# Side-chain substitutions in an antibody Fv against a halobacterial secreted protein

The site on this target, a secreted protein from Halobacteria, posed a mixed chemical problem. Nonpolar side chains on its strands lay beside loops bearing acidic, aromatic and aliphatic groups, so a binder had to cover oily surface without burying unpaired charges. All structures and binding effects described here were computed, and none was measured.

Target sequence: MKRRNVLRVIGSTVAASLAGCTDASNSNAQSGSGVNIKTTKSVLEKYQSSQKALDDGYQNLDVCIDKLGKPFVNPEFTELSYDQPQVLFYQKTTSGELELAGAEWFVPAESTDEPPELFGEEDRMTLKGPMEGHYPDQPRHYGLHGWLFSENPNGQFAKFNPNITC

Starting antibody Fv: VH: QVQLVQSGAEVKKPGASVKVSCKASGYTSRKYVIHWVRQAPGQGLEWMGEIILFFDATNYNEKFNTRVTMTRDTSTSTVYMELSSLRSEDTAVYYCVLRDLRTQDILVFYWGQGTTVTVSS VL: DIQLTQSPSFLSASVGDRVTITCSASTSIESVEWYQQKPGKAPKLLIYTTSNLQSGVPSRFSGSGSGTEFTLTISSLQPEDFATYYCHQRDYKTYTFGQGTKLEIK

The two are predicted to dock like this:
């Protein structure tokens, strides 16, 4: 079980210190290519509240897509960071409330020479692509879907989760 | 100013297919949905489906799900609606409707001029 | 399977009248839009998200409601308001329109 208490490794920051610790802390590299899935899931748990997502700048697109759910998109997140997925996917419950189901990270293909990666060596996932833009003037991009908050019979990082229905 | 320009009127026989185009101009947002809505003579408005460009995804009204296909050409800012196995009941004006997804508090809908499709037996 | 039923389907009224059109949903919904359509023209949005007046729409139009019951009100009918009115809901998969209310001059 990976530790969640404030800390860790490396990158610029992780956990921290009450004393003047060394620069290693890394604590917490906010770009987070080394941050594992368990920590990523813990950090994103705050978005079980869709209101928290709205408060942090995500926008509810007011659509639902079978096998993806209801997307909330943050236009301010233009770089790859484990804790700043560009999209959050919600599923509407029978009571009418929204439950967090997954997330998507994406970056423009021109921002990197190679397919980028997330979640560190132990949990490493390479972003898929490059894929063509979906709307006018969208550049080619790499993307990764992560069904971190729902079970997906197709796999945690498959594009679609058939358990998510509109 | 956003404008949606649709392809011209069509006359078809039963069993044929029709493909209506809708070109958006003056619109620079990356986040929109194109809906297709039809109106038979003397009748109300009927939603056929939508294409969600940001996710390259479609949702179809179950009534049309086996007969309708919506596609896009990003290089020309054009979306298409194709309706197959036409029947006389498909005679209608077909509208494309752009919904801007950029704002939560203000809805913006732009309507195309409509395309008349006549299916005569 | 959300159905919207408008009442009345026909309405005959005079200039200056207060007119109310009702939209009833088969299940609870978050909001409706109201459209005006004149013959030979595409629908024009009047009210979005139940009660918000679209830019450029006269203030004599207003909307209200929640749950399963929604209303459009025209406080003092003008000659240009004779048209067909539609309510519309946009739940993420089941977009529907009401059957329409034709408003005619008495």
């Amino acid at each position: 079980m990976k530790r969640r208490n404030v800390l860790r490794v490396i990158g610029s920051t992780v956990a921290a210190s009450l004393a003047g610790c060394t620069d290693a802390s890394n604590s917490n590299a906010q770009s987070g290519s080394g941050v594992n899935i368990k920590t990523t899931k813990s950090v994103l748990e705050k978005y079980q509240s869709s209101q928290k997502a709205l408060d942090d700048g995500y926008q509810n697109l007011d659509v639902c897509i079978d096998k993806l759910g209801k997307p909330f998109v943050n236009p301010e997140f233009t770089e790859l960071s484990y804790d700043q997925p560009q999209v959050l996917f919600y599923q509407k419950t029978t009571s009418g409330e929204l439950e967090l189901a997954g997330a998507e990270w994406f970056v423009p293909a021109e921002s990197t020479d190679e397919p980028p990666e997330l979640f560190g060596e132990e949990d490493r996932m390479t972003l898929k692509g490059p894929m063509e833009g979906h709307y006018p003037d969208q550049p080619r991009h790499y993307g990764l879907h992560g069904w971190l908050f729902s079970e997906n019979p197709n796999g945690q990082f498959a594009k679609f989760n058939p358990n998510i229905t509109c | 100013q956003v404008q949606l320009v649709q392809s011209g009127a069509e006359v078809k026989k039963p069993g044929a297919s029709v493909k209506v185009s809708c070109k958006a101009s003056g619109y620079t947002s990356r986040k929109y949905v194109i809906h297709w809505v039809r109106q038979a003579p003397g009748q109300g408005l009927e939603w056929m489906g939508e294409i969600i460009l940001f996710f390259d995804a479609t949702n179809y009204n179950e009534k049309f799900n086996t007969r309708v296909t919506m596609t896009r050409d990003t290089s020309t800012s054009t979306v298409y609606m194709e309706l197959s196995s036409l029947r006389s009941e498909d005679t209608a004006v077909y509208y494309c409707v752009l919904r801007d997804l950029r704002t939560q508090d203000i809805l913006v809908f732009y309507w195309g001029q409509g395309t008349t499709v006549t299916v005569s037996s | 399977d959300i159905q919207l039923t408008q009442s009345p389907s026909f309405l005959s009224a005079s200039v200056g009248d207060r007119v109310t059109i009702t939209c009833s949903a088969s299940t609870s919904i978050e909001s409706v839009e109201w459209y005006q359509q004149k013959p030979g023209k595409a629908p024009k949005l009047l009210i979005y998200t139940t009660s918000n007046l679209q830019s450029g729409v006269p203030s004599r139009f207003s909307g209200s409601g929640s749950g399963t019951e929604f209303t459009l009100t025209i406080s003092s009918l003008q000659p240009e308001d004779f048209a067909t009115y539609y309510c519309h809901q946009r739940d993420y998969k089941t977009y529907t329109f009401g059957q329409g209310t034709k408003l005619e001059i008495k």

Numbering is sequential along each chain and follows no antibody scheme. Binder residues are labeled heavy or light, and CDR denotes a complementarity-determining loop.

In the starting model, heavy Phe54 and Phe55 lay against nonpolar target residues, including Leu61, Ile65, Val73 and Phe89. Light Arg90 and Lys93 formed salt bridges with target Asp62 and Asp66, respectively. A script chose the substitutions, and each candidate was built on the running best and compared with it.

## Heavy CDR3, heavy CDR1 and light CDR3

The modeled complex suggested that heavy Thr103Gly with heavy Asp105Gln tightened binding relative to the starting design. Neither CDR3 position made steady contact with the target before or after. Elsewhere, heavy Lys31 and Phe54 gained contact with target Leu61, heavy Leu101 lost it, and heavy Phe55 reached target Val73. Added loop flexibility or removal of a negative charge may have acted indirectly, but the contacts did not establish a cause. Both substitutions were carried forward.

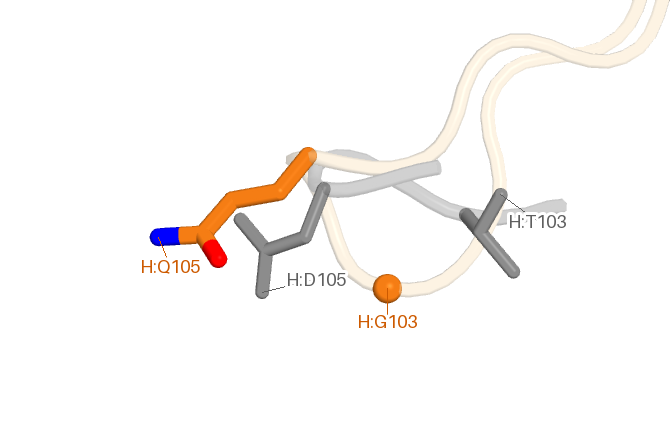
Heavy Thr103Gly and Asp105Gln are shown with the old binder laid onto the new pose, old side chains gray and new ones orange; target residues, blue in the close-ups, are too distant to be drawn here. These views use one predicted model apiece and draw its polar contacts as dashes; the text goes by what most predictions agree on, which may be fewer bonds.

When heavy Lys31Leu and light Asp91Glu were made together, predicted binding went up. Leucine kept the lysine's contacts with target Gln59 and Leu61 and added Val73 and Pro75, a largely nonpolar setting, although heavy Phe54 lost target Leu61. Light Asp91 had only grazed target Lys92, whereas glutamate, one methylene longer, formed a salt bridge with it. Either change could have contributed, and the pair entered the running best.

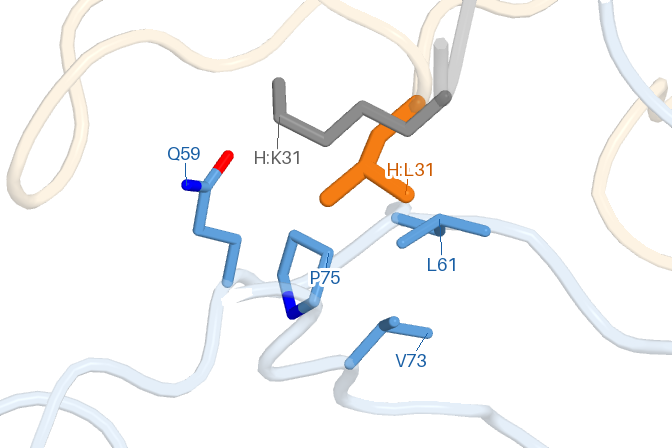
Heavy Lys31Leu is shown with target Gln59, Leu61, Val73 and Pro75.

## Heavy CDR2 and its neighbors across the interface

With heavy Leu53Phe, the binder was predicted to bind far less readily. The leucine had only brushed target His134 and Tyr135, and the new ring rested on Tyr135 and Pro136. Heavy Leu101 also reached target Val63, but heavy Leu31 lost target Gln59 and Val73, and heavy Asp56 lost target His134. The ring may have gained its contacts by displacing its neighbors, and it was not kept.

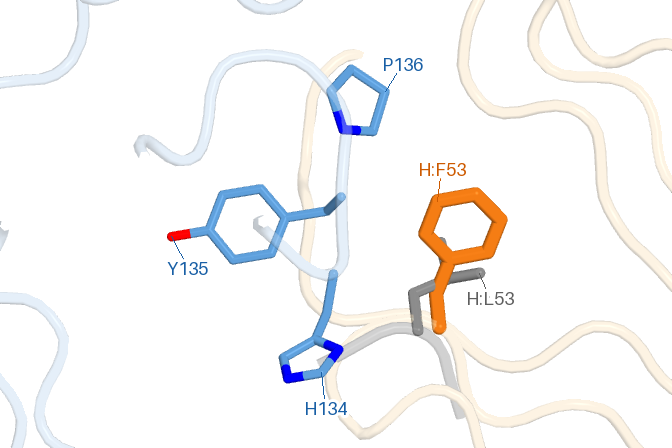
Heavy Leu53Phe is shown with target His134, Tyr135 and Pro136.

Heavy Asp56Glu with light Tyr95Ile appeared to impair binding in the model. Glutamate stayed against target His134 and added a hydrogen bond to it. Isoleucine lost the tyrosine's marginal contact with target Asp62, and heavy Gln104 left target Leu54. The new hydrogen bond was evidently not enough, though neither substitution could be blamed individually. Both were dropped.

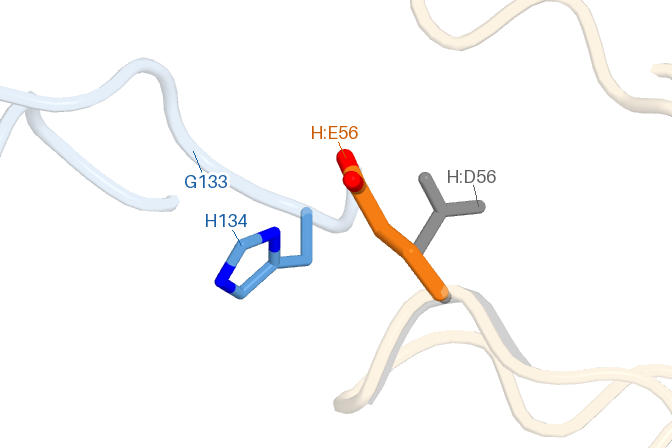
Heavy Asp56Glu is shown with target Gly133 and His134.

For light Arg90Leu, predicted affinity was greatly diminished versus the running best. Arginine had formed a salt bridge with target Asp62, while leucine, shorter and uncharged, made no steady contact. No other contact change was seen, which pointed to this charge pair as a major support of the interface. The arginine was retained.

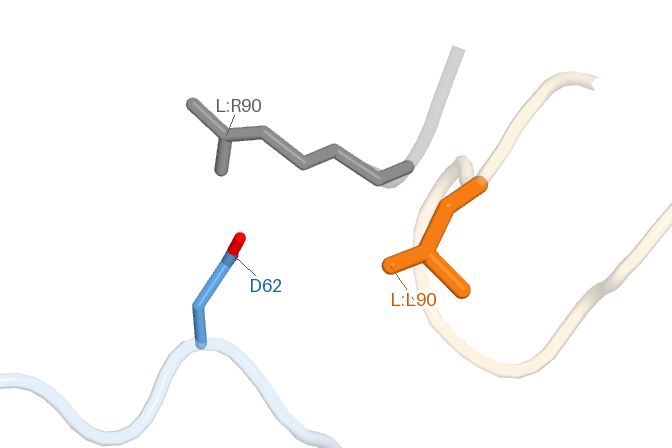
Light Arg90Leu is shown with target Asp62.

The next candidate combined heavy Leu31Arg with light Arg90Leu, and its computed affinity worsened sharply. Heavy Arg31 hydrogen-bonded to target Gln59 and kept Leu61 and Val73 but not Pro75, while heavy Phe55 lost target Val73. Light Leu90 again could not bridge to target Asp62. Since that substitution had been very costly alone, the result said little about heavy Arg31 except that it offered no rescue. Neither was kept.

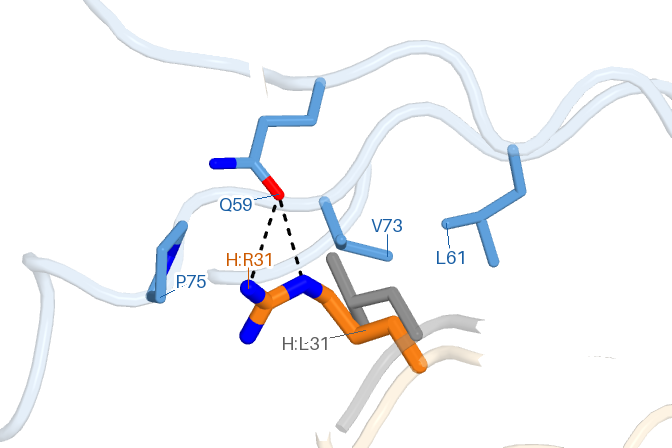
Heavy Leu31Arg is shown with target Gln59, Leu61, Val73 and Pro75.

Modeling suggested that heavy Leu53Ile loosened binding relative to the running best. Isoleucine made fuller contact with target Tyr135 than leucine had, yet heavy Leu31 again lost target Gln59 and Val73, and heavy Gln104 lost target Leu54. Because both an isomer and a larger ring fared worse, side-chain shape probably mattered more here than direct contact. Leucine stayed.

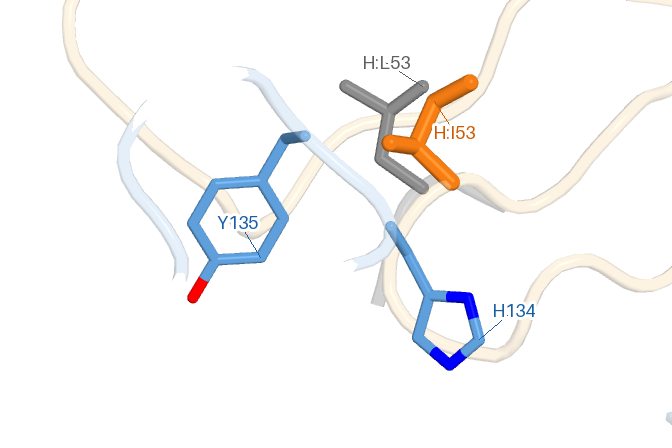
Heavy Leu53Ile is shown with target His134 and Tyr135.

On making heavy Phe54Leu and heavy Asp56Gly, expected binding went down. The smaller leucine still touched target Val73 and Tyr135 but no longer reached Phe106, and glycine gave up the contact with target His134. Heavy Leu31 and Phe55 also shed contacts. Both substitutions reduced coverage of the target, a plausible shared cause, and neither was carried forward.

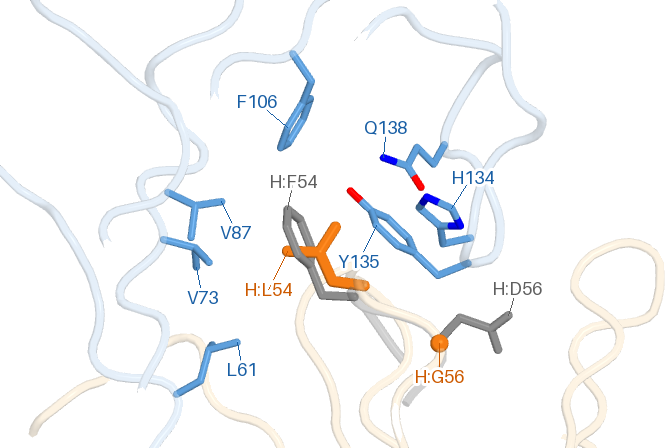
Heavy Phe54Leu and Asp56Gly are shown with nearby target residues, including Val73, Phe106, His134 and Tyr135.

Carrying heavy Leu53Gly and heavy Phe55Ser, the binder was predicted to engage the target much less readily. No reliable pose emerged, so new contacts could not be assigned. Heavy Phe55 had covered target Leu61, Ile65, Pro71, Val73, Val87 and Phe89, which a small polar serine would be unlikely to do. Glycine at heavy position 53 may also have loosened the loop. The pair was discarded.

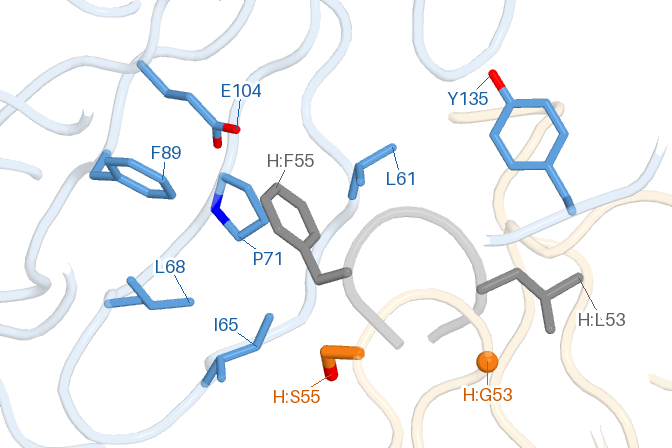
Heavy Phe55Ser and Leu53Gly are shown with nearby target residues, including Leu61, Ile65, Pro71, Phe89 and Tyr135.

## Around target Asp62 and Asp66

Light Tyr95Arg appeared, by computation, to improve binding. Tyrosine had scarcely met target Asp62, whereas arginine formed a salt bridge with its side chain and a hydrogen bond with its backbone. The heavy chain also resettled: Tyr32 gained target Leu61 and Tyr135, Leu31 exchanged target Gln59 and Leu61 for Pro136, and Arg30 left target Tyr135. A long cationic hydrogen-bond donor probably suited this acidic spot better than tyrosine did. This candidate became the running best.

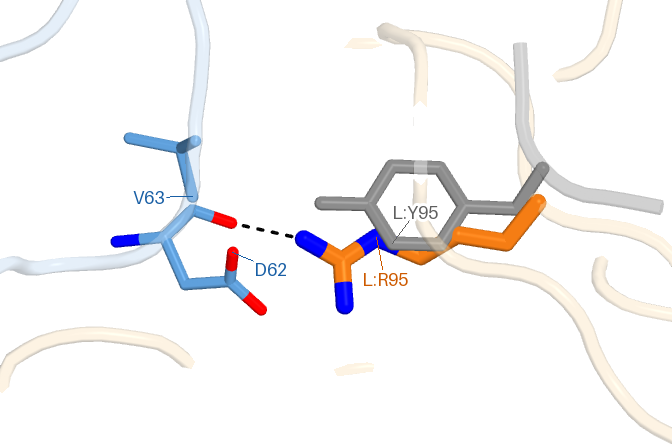
Light Tyr95Arg is shown with target Asp62 and Val63.

With heavy Tyr32Thr and light Arg90Tyr, predicted affinity fell below that of the running best. Threonine lost the ring's contacts with target Leu61 and Tyr135, and neighboring heavy-chain contacts rearranged. Light Tyr90 still lay against target Asp62 but formed no salt bridge. The decline was consistent with a need for positive charge there, although the heavy substitution could also have contributed. Both were dropped.

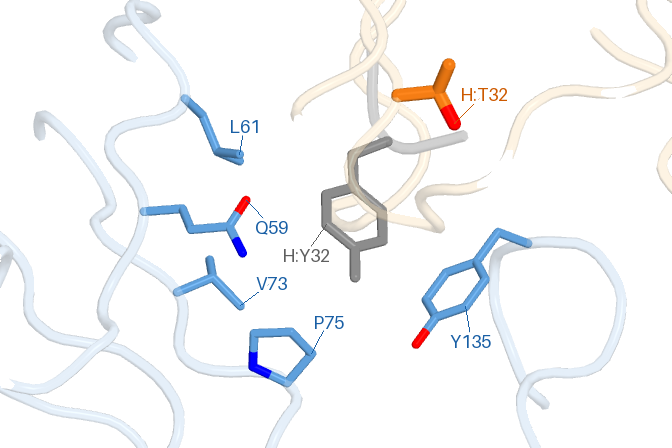
Heavy Tyr32Thr is shown with target Gln59, Leu61, Val73, Pro75 and Tyr135.

After light Lys93Tyr, computed affinity was roughly maintained. Lysine had formed a salt bridge with target Asp66 and touched Cys166, and tyrosine made no steady contact. Salt bridges thus seemed to differ in value, perhaps because water competed more effectively for this one. The running best was unchanged.

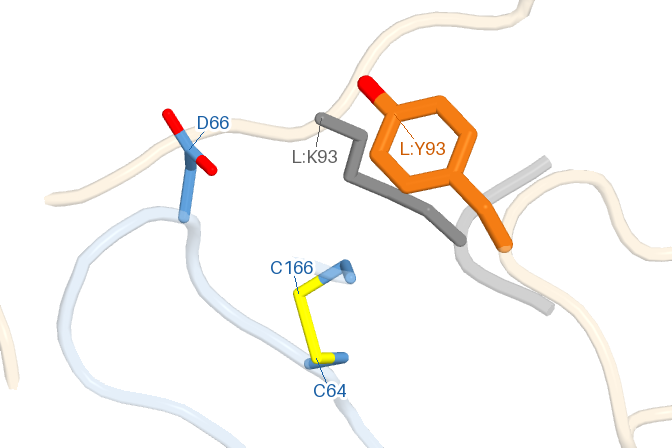
Light Lys93Tyr is shown with target Cys64, Asp66 and Cys166.

## Heavy CDR1 and CDR2

The model suggested that heavy Val33Met with heavy Phe55Ala loosened binding greatly. Methionine kept the valine's contact with target Val63. Alanine lost the phenylalanine's entire nonpolar cluster, which in the running best included target Leu68. The pose shifted, bringing the heavy Ala55 backbone and heavy Asp56 to target Lys159 and pulling heavy Tyr32 off its partners. The missing ring was the likelier cause, though it was not tested alone, and neither change was kept.

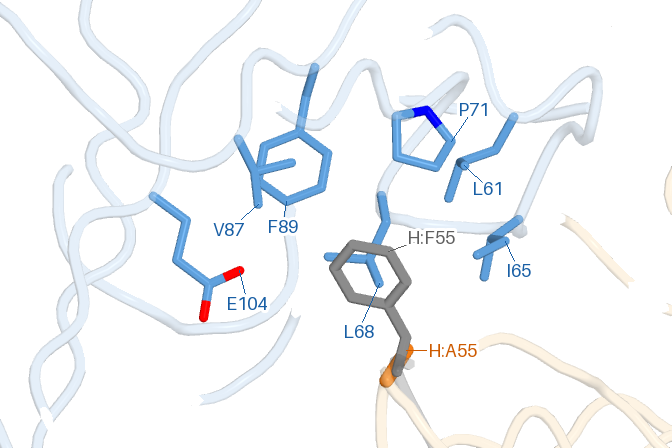
Heavy Phe55Ala is shown with nearby target residues, including Leu61, Ile65, Leu68, Pro71, Val87 and Phe89.

When heavy Thr28Lys and heavy Phe55Gly were introduced, predicted binding dropped steeply. Lysine lost the threonine's faint contacts with target Pro136 and Asp137, and glycine only skimmed target Gln138 in a shifted pose. Every candidate lacking heavy Phe55 had moved or lost its pose, which implicated the ring as an anchor even though each carried a second substitution. This pair was also set aside.

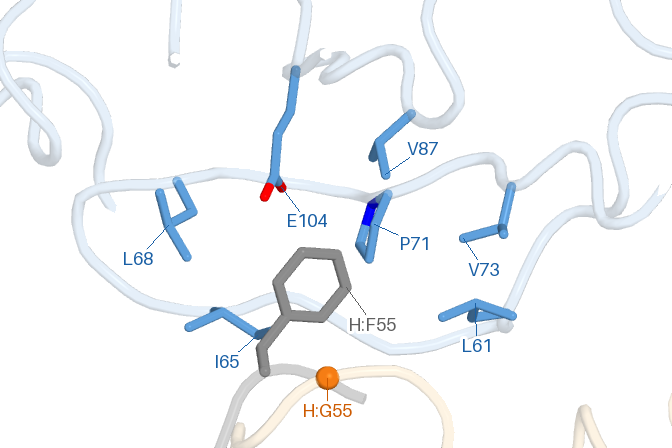
Heavy Phe55Gly is shown with nearby target residues, including Leu61, Ile65, Leu68, Pro71, Val73 and Val87.

With heavy Ser29Ile and heavy Glu50Gly, the binder was expected to bind about as before. Serine's slight contact with target Tyr135 and glutamate's contact with target Val63 both disappeared, while light Tyr92 gained target Lys92. Neither lost contact seemed essential, although opposing effects could have canceled. The running best stood.

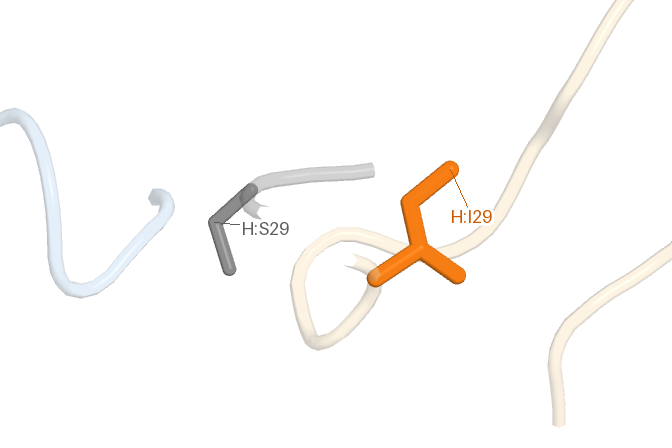
Heavy Ser29Ile is shown with the old binder laid onto the new pose and no target residue near enough to be drawn.

Heavy Glu50Trp appeared to impair modeled binding severely. Tryptophan kept target Val63 and added Ile65, but the pose shifted. Heavy Tyr32 lost target Leu61 and Tyr135, and heavy Leu31 moved from target Pro136 to Gln59 and Val73. Given that glycine had been tolerated in the preceding pair, excess bulk was the probable cause. The substitution was not kept.

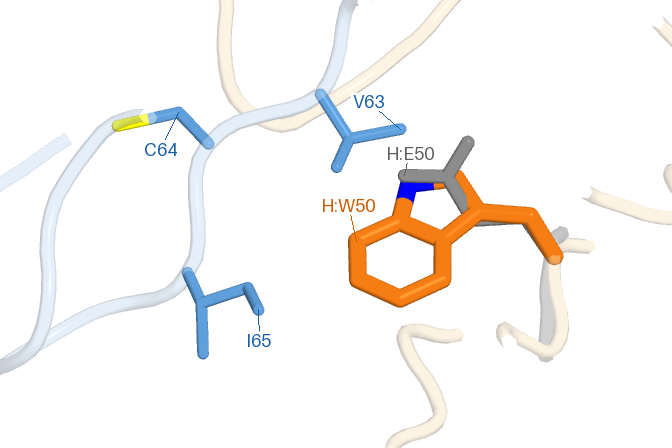
Heavy Glu50Trp is shown with target Val63, Cys64 and Ile65.

## The assembled interface

The best design overall carried heavy Lys31Leu, Thr103Gly and Asp105Gln, with light Asp91Glu and Tyr95Arg. It was predicted to bind far better than the starting design, and its interface was modeled with confidence.

Best design: VH: QVQLVQSGAEVKKPGASVKVSCKASGYTSRLYVIHWVRQAPGQGLEWMGEIILFFDATNYNEKFNTRVTMTRDTSTSTVYMELSSLRSEDTAVYYCVLRDLRGQQILVFYWGQGTTVTVSS VL: DIQLTQSPSFLSASVGDRVTITCSASTSIESVEWYQQKPGKAPKLLIYTTSNLQSGVPSRFSGSGSGTEFTLTISSLQPEDFATYYCHQREYKTRTFGQGTKLEIK

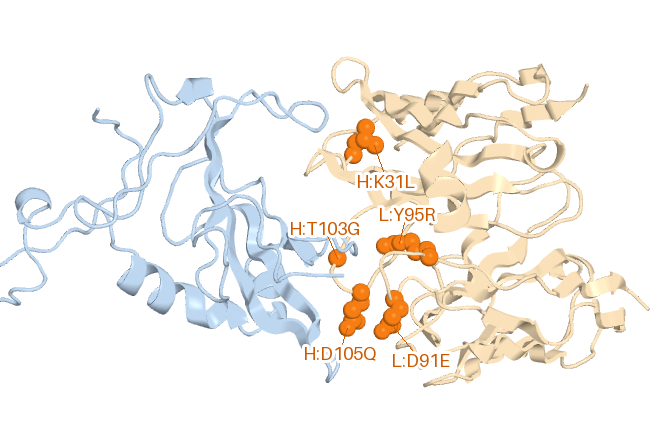
The whole final complex is shown with the target pale blue, the binder pale orange and side chains that differ from the start as orange spheres.

The predictions favored a nonpolar anchor paired with a charged one. A large hydrophobic ring at heavy position 55 covered the patch around target Ile65, Val87 and Phe89, supported by heavy Phe54 against target Phe106 and Tyr135. Target Asp62 was best served by long positive side chains at light positions 90 and 95, alongside heavy Arg99. Heavy Leu31, Tyr32 and Asp56, and light Glu91 opposite target Lys92, were also favored, on the weaker evidence of paired substitutions.

The models argued against small residues at heavy position 55, loss of charge at light position 90, great bulk at heavy position 50, and replacing heavy Leu53 with a ring or a beta-branched side chain. Light position 93 was more permissive. Added contacts were not enough in themselves, particularly when the new side chain disturbed the fit of its neighbors.